# Nanobody substitutions against a Sel1 repeat protein

The target is a Sel1 repeat family protein from unclassified Candidatus Tectomicrobia.

Target sequence: MPARRTPLVLFFPLALLLAGAASPPPGFKEGVAAFRKGDYPAALKAFKTIAEGGLAEAQFNVGVMYRQGLGVKADLAEALKWYRKAADQGHPKAQLNLGTMHARGLGVKEDAAEAFKWHKRAAEQGLAQAQRLVGEAYVRGQGAPRDLILAHAWLTLAKKGGDPEAGALLREVAARLSPADLWEAQRLAEGWEPKRPGGLLIAP

Starting nanobody, numbered sequentially like the target: QVQLVESGGGLVQAEGSLRLSCLVSGDTFSRSVPGWYRQAPGKQREFVARISSSGITDYADSVRGRFTISKDNSKKTLYLQMGSLQPEDTAVYYCRLLAFGRYWGQGTQVTVSS

Co-folded model of the target and the binder:
Amino acid sequence: MPARRTPLVLFFPLALLLAGAASPPPGFKEGVAAFRKGDYPAALKAFKTIAEGGLAEAQFNVGVMYRQGLGVKADLAEALKWYRKAADQGHPKAQLNLGTMHARGLGVKEDAAEAFKWHKRAAEQGLAQAQRLVGEAYVRGQGAPRDLILAHAWLTLAKKGGDPEAGALLREVAARLSPADLWEAQRLAEGWEPKRPGGLLIAP
Amino acid sequence: QVQLVESGGGLVQAEGSLRLSCLVSGDTFSRSVPGWYRQAPGKQREFVARISSSGITDYADSVRGRFTISKDNSKKTLYLQMGSLQPEDTAVYYCRLLAFGRYWGQGTQVTVSS
Repeated sequence: MPARRTPLVLFFPLALLLAGAASPPPGFKEGVAAFRKGDYPAALKAFKTIAEGGLAEAQFNVGVMYRQGLGVKADLAEALKWYRKAADQGHPKAQLNLGTMHARGLGVKEDAAEAFKWHKRAAEQGLAQAQRLVGEAYVRGQGAPRDLILAHAWLTLAKKGGDPEAGALLREVAARLSPADLWEAQRLAEGWEPKRPGGLLIAP
Repeated sequence: QVQLVESGGGLVQAEGSLRLSCLVSGDTFSRSVPGWYRQAPGKQREFVARISSSGITDYADSVRGRFTISKDNSKKTLYLQMGSLQPEDTAVYYCRLLAFGRYWGQGTQVTVSS
């Protein structure tokens, strides 16, 4: 049954730039150009070739195109497959989208615990939207035991990272914490540093 | 995977002192909020002391002035220096790590005789 009363599900859009210092593969720029012109079959062909070669950014893009039906008939099971490949490589936007698909049962049976695991991996890499979703999960006890201290800490980070919905929920959670618990949540957020894929810290 | 190993418990006479240690595995220790909790038989676990990543400390009123929490980030070790011990301090003492997750040690027994 579709979750029409579920809060708005946010997905990251297709990556139009290759992150990092390395030059993009030759076909990547061609895929982006085709996408911007609305030639979605050409964009998908270009990205899929690169994605089969293992580039996580291309795998993420192919996942988005299957989810939205861009250049291909929409196929949630195929989207989930490509997101998983990118997410396994540590792609944070793919991890977010994969978690959201599990949370909503999109192309897969609904599974809050699996959603939480993927969202948390993205949150640990500093993705503010994922940090808010992890905070929400701790508020509601969905996919993880309810924990307002951890909720507050994650929502603090999400707000600092620019997530527009985190502030209201953070104020709501803060009002429900004792002064001692608030102290702990604030101290925990102060010590946080983002991680690279595989758990290494990322310098600012 | 985070593992916590407490040590330093034992039997001590009233007014004596004892130092607990908690060795933390993994890379999260320096960024965490570690602390000590205790549980006497038949009672609920209670907060004893905690220390922030930057070294700010907080104590339960029952131990303030007698216990000192500290840590050594290079050794990934949390300490609790317990002085002026009383029979009421008898409990299993637990190390806890708060690091965007909650992790508990197995506990170490502290027994204070009259």

Nothing here is measured: all structures and binding effects are computational predictions.

## CDR2 and CDR3

The first mutant combines Ile56Asp in CDR2 with Gly101Glu in CDR3 and is predicted to bind better than the starting design. Binder Ile56 packs against target Trp183, whereas aspartate only grazes Trp183 and Arg187. Binder Gly101 merely brushes target Leu150, but glutamate forms a salt bridge with target Lys120. That charge pair plausibly explains the gain, although the substitutions are not separated. Both carry forward, making this the current lead.

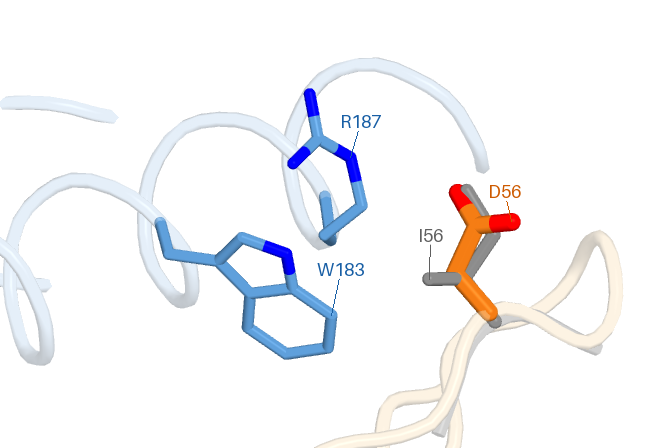
Ile56Asp beside target Trp183 and Arg187, with the old side chain gray, the new one orange and target residues blue. These views use one predicted model apiece and draw its polar contacts as dashes; the text goes by what most predictions agree on, which may be fewer bonds.

After Arg50His and Ser53Gln in CDR2, the modelled interface is less stable than the current lead's. Binder Arg50 forms a salt bridge with target Glu184 and a hydrogen bond to the Ala180 backbone. The shorter, mostly neutral histidine loses both, though it still packs against target Trp183 and Glu184. Binder Gln53 rests on target Gly191, which serine only skims, apparently without compensating.

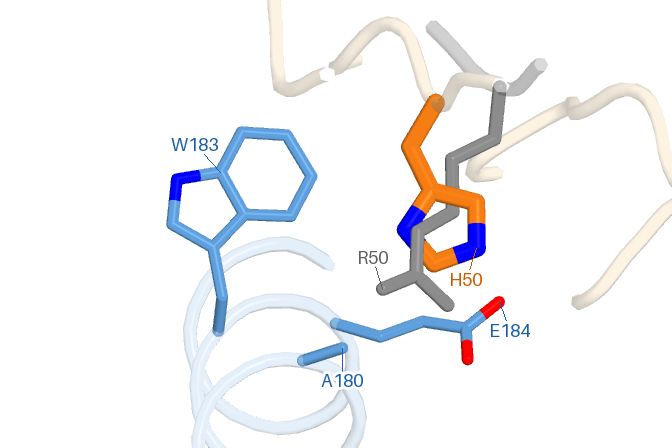
Arg50His with target Ala180, Trp183 and Glu184.

Ala99Gly with Phe100Leu in CDR3 produces much looser predicted binding than the current lead. Binder Ala99 has little contact to lose, but Phe100 sits among target Ala153, Trp154, Leu157, Leu188 and Trp192. The mutant has no reliable placement. Leucine may fit this hydrophobic pocket poorly, and glycine may loosen the loop.

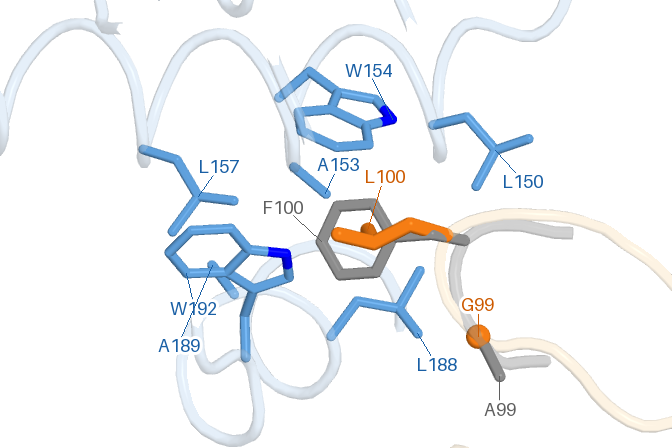
Phe100Leu and Ala99Gly near target Trp154, Leu157, Leu188 and Trp192.

## CDR2 along the Trp183 helix

Arg50Met alone greatly hinders predicted binding relative to the current lead, leaving the binding orientation uncertain. Methionine is long and flexible but cannot reproduce arginine's bonds to target Glu184 and the Ala180 backbone. Together with the histidine result, this suggests that binder position 50 needs charge and hydrogen-bond donors as well as reach.

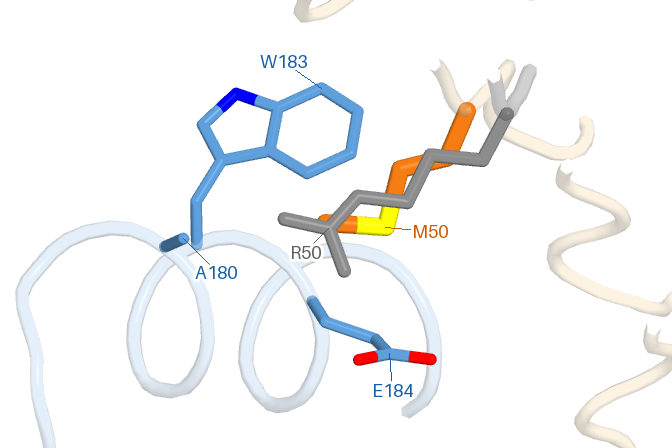
Arg50Met with target Ala180, Trp183 and Glu184.

According to the prediction, the Ser52Tyr and Ser53Gln mutant binds far worse than the current lead. Binder Ser52 lies against target Arg187, with Ser53 lightly touching Arg187 and Gly191. No dependable complex emerges with the larger pair, perhaps because they crowd the helix.

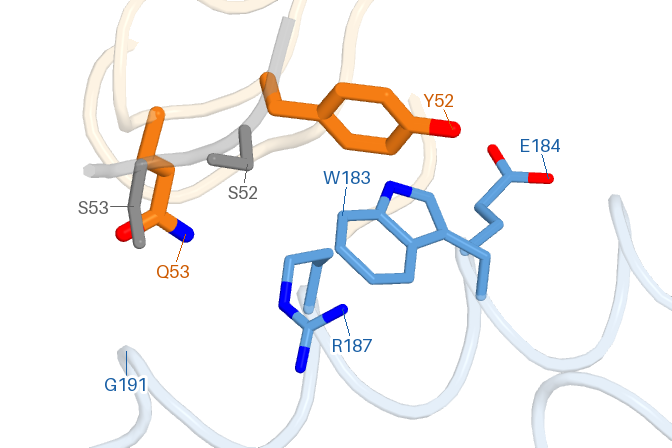
Ser52Tyr and Ser53Gln near target Trp183, Arg187 and Gly191.

## CDR3 and neighboring CDR2 positions

With Arg102Gly, the computed interface is far less stable than the current lead's. Glycine removes the binder's salt bridge to target Asp147, and the nanobody finds no convincing position. This single substitution shows that the arginine matters in the prediction, probably through its charge, though added loop flexibility could contribute.

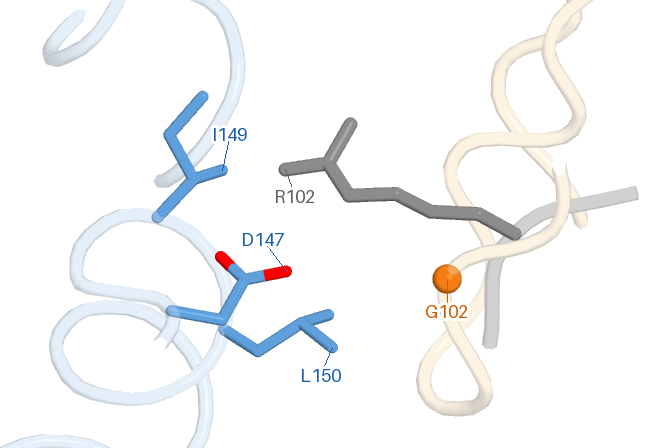
Arg102Gly near target Asp147, Ile149 and Leu150.

Leu98Tyr with Phe100Val gives much weaker predicted binding than the current lead. Binder Leu98 packs against target Glu184 and Leu188, while Phe100 occupies the pocket beside Trp154. The mutant's contacts cannot be read reliably. Valine may leave that pocket underfilled, or tyrosine may push a hydroxyl into nonpolar surroundings.

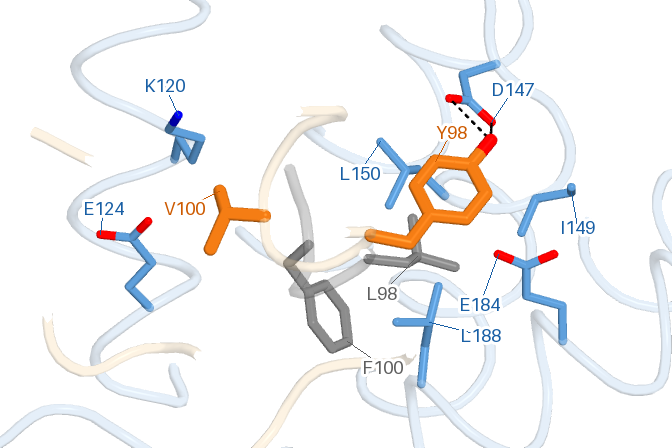
Phe100Val and Leu98Tyr near target Leu150, Glu184 and Leu188.

Asp58Phe in CDR2 with Ala99Tyr in CDR3 is predicted to help binding greatly over the current lead. Binder Phe58 keeps aspartate's contact with target Trp183 and adds Ala180. Where alanine only grazes target Leu188, binder Tyr99 packs against target Trp192 and hydrogen-bonds to the Glu193 backbone. Binder Arg50 also gains a salt bridge to target Asp181. Both rings plausibly cover exposed nonpolar surface, though their shares are unresolved. This mutant becomes the current lead.

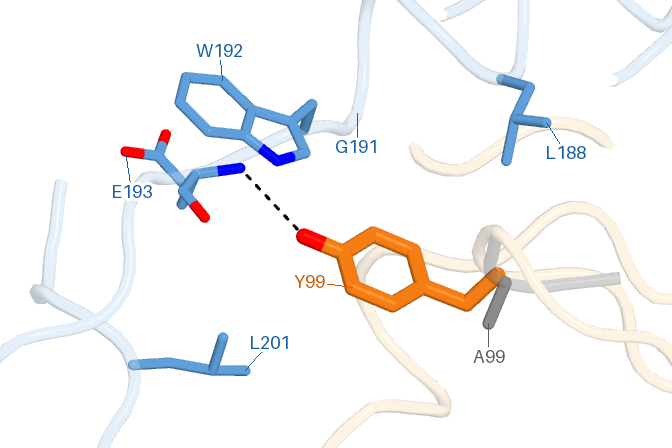
Ala99Tyr with target Leu188, Trp192 and Glu193.

The Leu98Asp and Phe100Tyr mutant is expected to bind far worse than the current lead, and its placement is uncertain. Aspartate would put a negative charge where binder Leu98 meets target Glu184 and Leu188, risking repulsion and costly burial. Tyrosine keeps the ring at position 100 but adds a hydroxyl to a hydrophobic site. Either could be responsible.

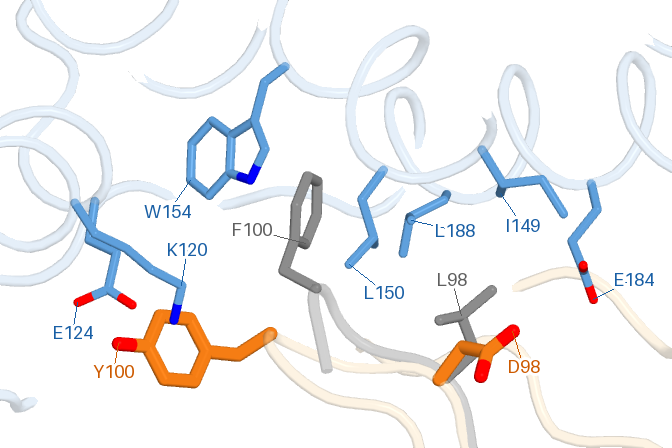
Phe100Tyr and Leu98Asp, laid onto the earlier design's pose, near target Leu150, Trp154, Glu184 and Leu188.

Thr57Val with Tyr99Leu leaves the modelled interface much less stable than the current lead's. Binder position 57 only skims target Trp183 with either side chain. Leu99 gives up tyrosine's contacts with target Trp192 and Glu193 and just brushes Leu188, while binder Arg31 also loses its packing against target Glu193. The contacts point toward position 99 as the likelier cause.

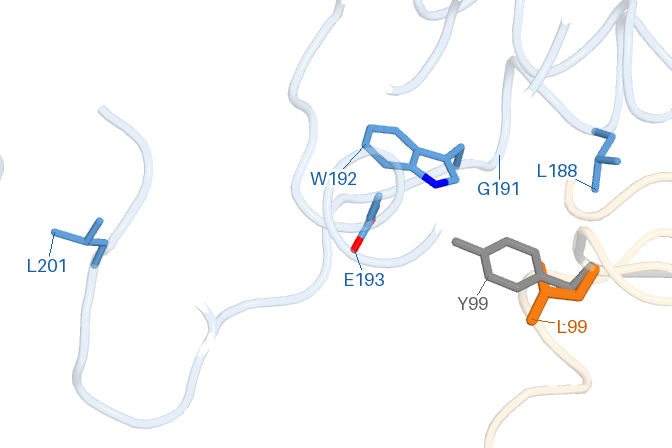
Tyr99Leu with target Leu188, Trp192 and Glu193.

## Positions across all three loops

Asp56Trp with Thr57Phe produces far looser computed binding than the current lead. Both original binder residues lie at the fringe of target Trp183, with Asp56 also near Arg187. The mutant yields no trustworthy arrangement, so the cause is unclear, although adjacent bulky rings could distort CDR2.

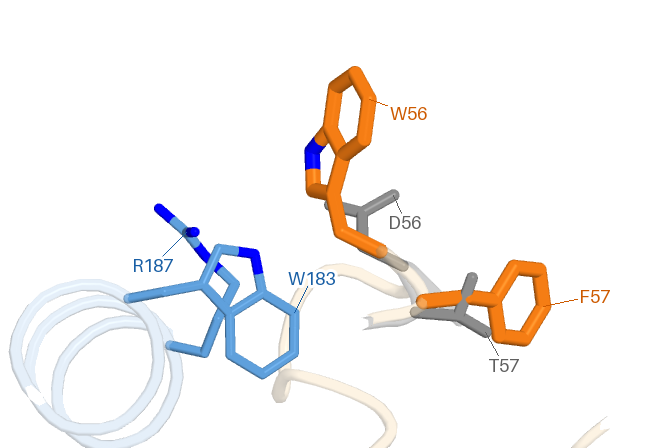
Asp56Trp and Thr57Phe, laid onto the earlier design's pose, near target Trp183 and Arg187.

Arg31Phe in CDR1 with Arg102Asn in CDR3 severely hinders predicted binding compared with the current lead. Binder Arg31 packs against target Glu193, and Arg102 pairs with target Asp147. The mutant lacks both positive charges and has no well-defined position. Asparagine, like glycine earlier, cannot form the salt bridge, which may suffice to explain the loss.

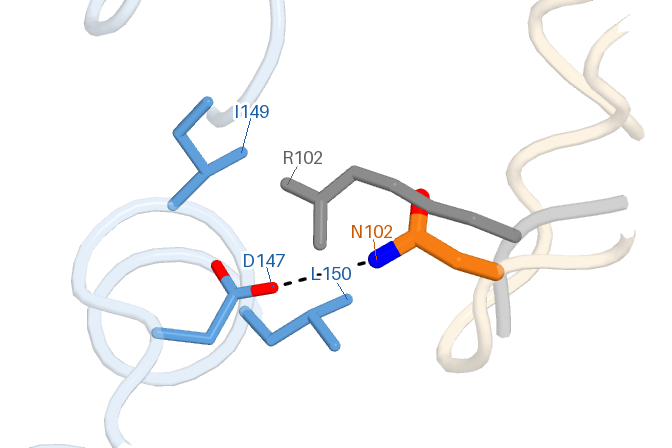
Arg102Asn near target Asp147, Ile149 and Leu150.

The prediction has the Arg50Glu and Phe100Gly mutant binding far worse than the current lead. Binder Glu50 hydrogen-bonds to target Trp183 but loses arginine's bonds to Ala180, Asp181 and Glu184. Gly100 trades the ring's packing for backbone hydrogen bonds to target Trp154 and Leu188. The nanobody shifts: its Ser53 bonds to target Glu190 and its Arg102 to target Glu184, while its Val33 and Ser52 lose packing. These new polar contacts apparently cannot offset a reversed charge and a missing ring.

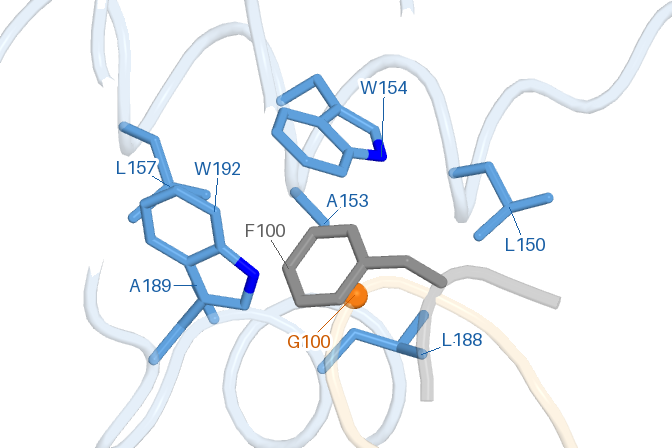
Phe100Gly with target Ala153, Trp154, Leu157, Leu188 and Trp192.

After Thr28Pro in CDR1 and Ser53Thr in CDR2, the predicted interface is much less stable than the current lead's. Binder position 28 has no persistent target contact before or after, and position 53 only grazes target Gly191 in both designs. The contacts do not explain this result, though proline might alter the loop's shape.

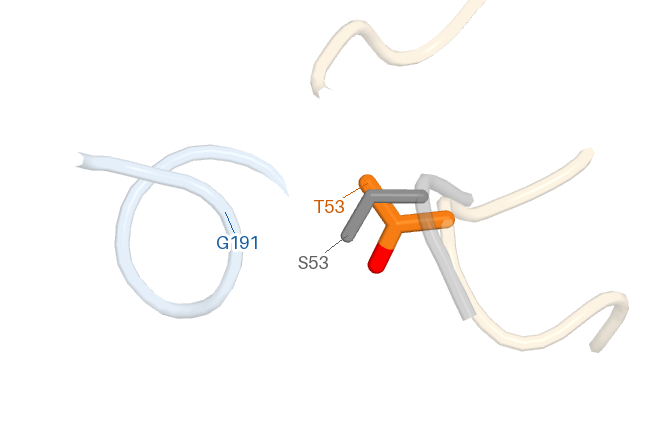
Ser53Thr beside target Gly191.

Asp56Met with Glu101Leu gives much weaker modelled binding than the current lead, with no credible placement. Binder Asp56 has only slight contact with target Trp183 and Arg187, whereas Glu101 forms the salt bridge to target Lys120 that leucine cannot. As in the first mutant, the acidic pair fares better, but the positions again change together.

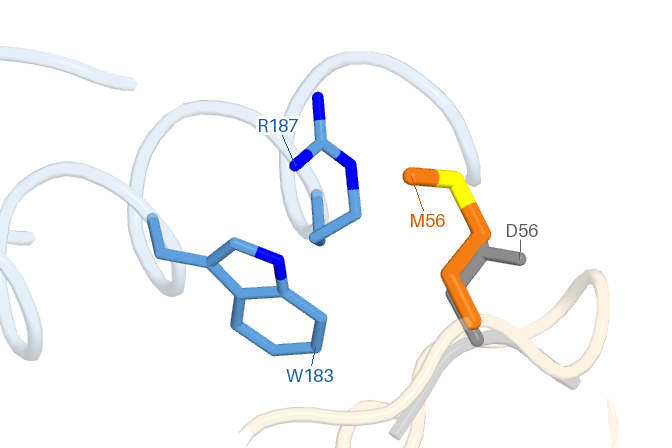
Asp56Met near target Trp183 and Arg187.

## CDR3 around target Leu188

Tyr99Leu by itself strongly hinders predicted binding relative to the current lead. Leucine again only brushes target Leu188, losing the packing against Trp192 and the hydrogen bond to the Glu193 backbone. This substitution therefore causes a large loss even without Thr57Val. Binder position 99 appears to need tyrosine's reach and bonding ability beyond simple hydrophobicity.

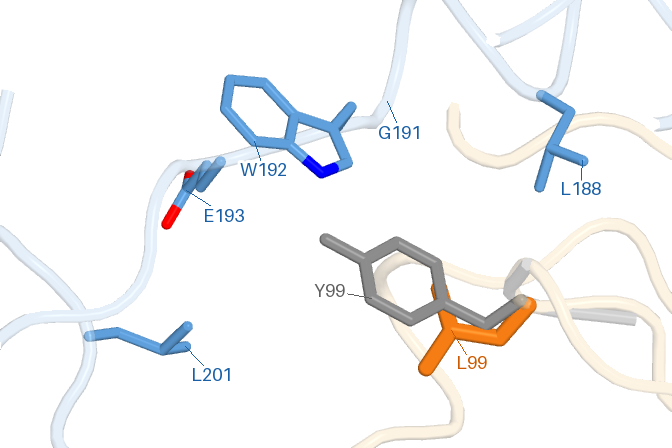
Tyr99Leu with target Leu188, Trp192 and Glu193.

The Leu98Phe mutant is predicted to bind better than the current lead. Phenylalanine keeps leucine's contacts with target Glu184 and Leu188 and extends to Ile149 and Leu150, while binder Val33 gains packing against target Trp183. A larger, wholly nonpolar side chain seems to fill this site more completely. The earlier tyrosine and aspartate results fit that reading, although both came with changes at position 100. Leu98Phe carries forward.

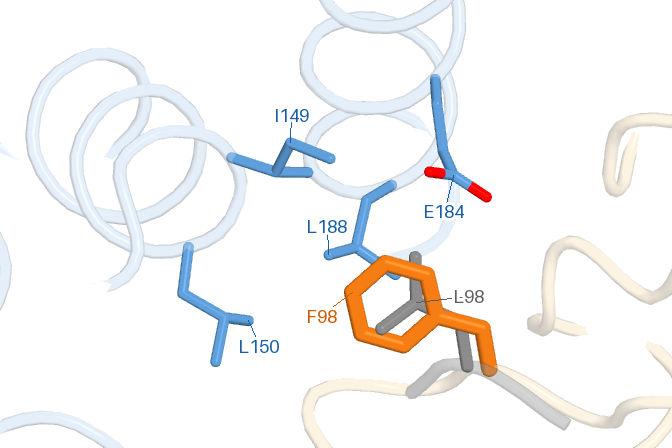
Leu98Phe with target Ile149, Leu150, Glu184 and Leu188.

## What this target wants

The best design overall carries Ile56Asp, Asp58Phe, Leu98Phe, Ala99Tyr and Gly101Glu. It has a confidently modelled interface and is predicted to bind far better than the starting nanobody.

Final sequence: QVQLVESGGGLVQAEGSLRLSCLVSGDTFSRSVPGWYRQAPGKQREFVARISSSGDTFYADSVRGRFTISKDNSKKTLYLQMGSLQPEDTAVYYCRLFYFERYWGQGTQVTVSS

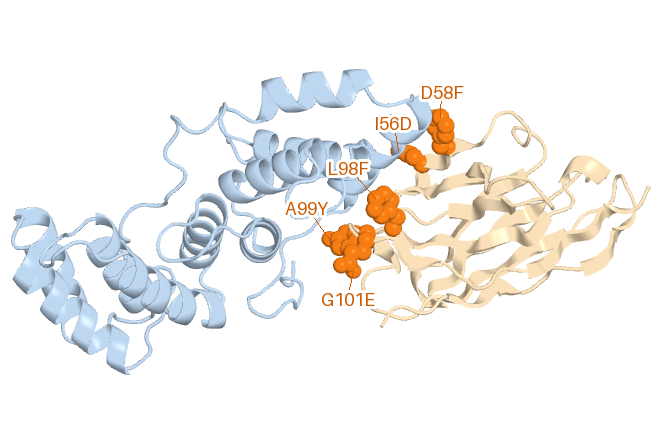
The whole final complex, with the target pale blue, the binder pale orange and side chains that differ from the start shown as orange spheres.

The predictions favor an aromatic CDR3 core. Binder Phe98 covers target Ile149, Leu150 and Leu188, Tyr99 reaches target Trp192 and the Glu193 backbone, and Phe100 fills the pocket lined by target Trp154 and Leu157. Binder Phe58 adds packing on target Ala180 and Trp183. Single substitutions support the choices at 98 and 99, while the evidence for 58 and 100 comes from paired changes.

Around this core, the predictions favor complementary charges: binder Arg50 against target Asp181 and Glu184, binder Arg96 against Glu184, binder Glu101 against target Lys120, and binder Arg102 against target Asp147. Arg50 and Arg102 have the most direct support, while Arg96 is never varied.

The predictions argue against removing those charges, shrinking the CDR3 rings or adding polar groups at 98 and 100. More tentatively, they favor keeping binder positions 52, 53, 56 and 57 small where CDR2 runs beside the target helix.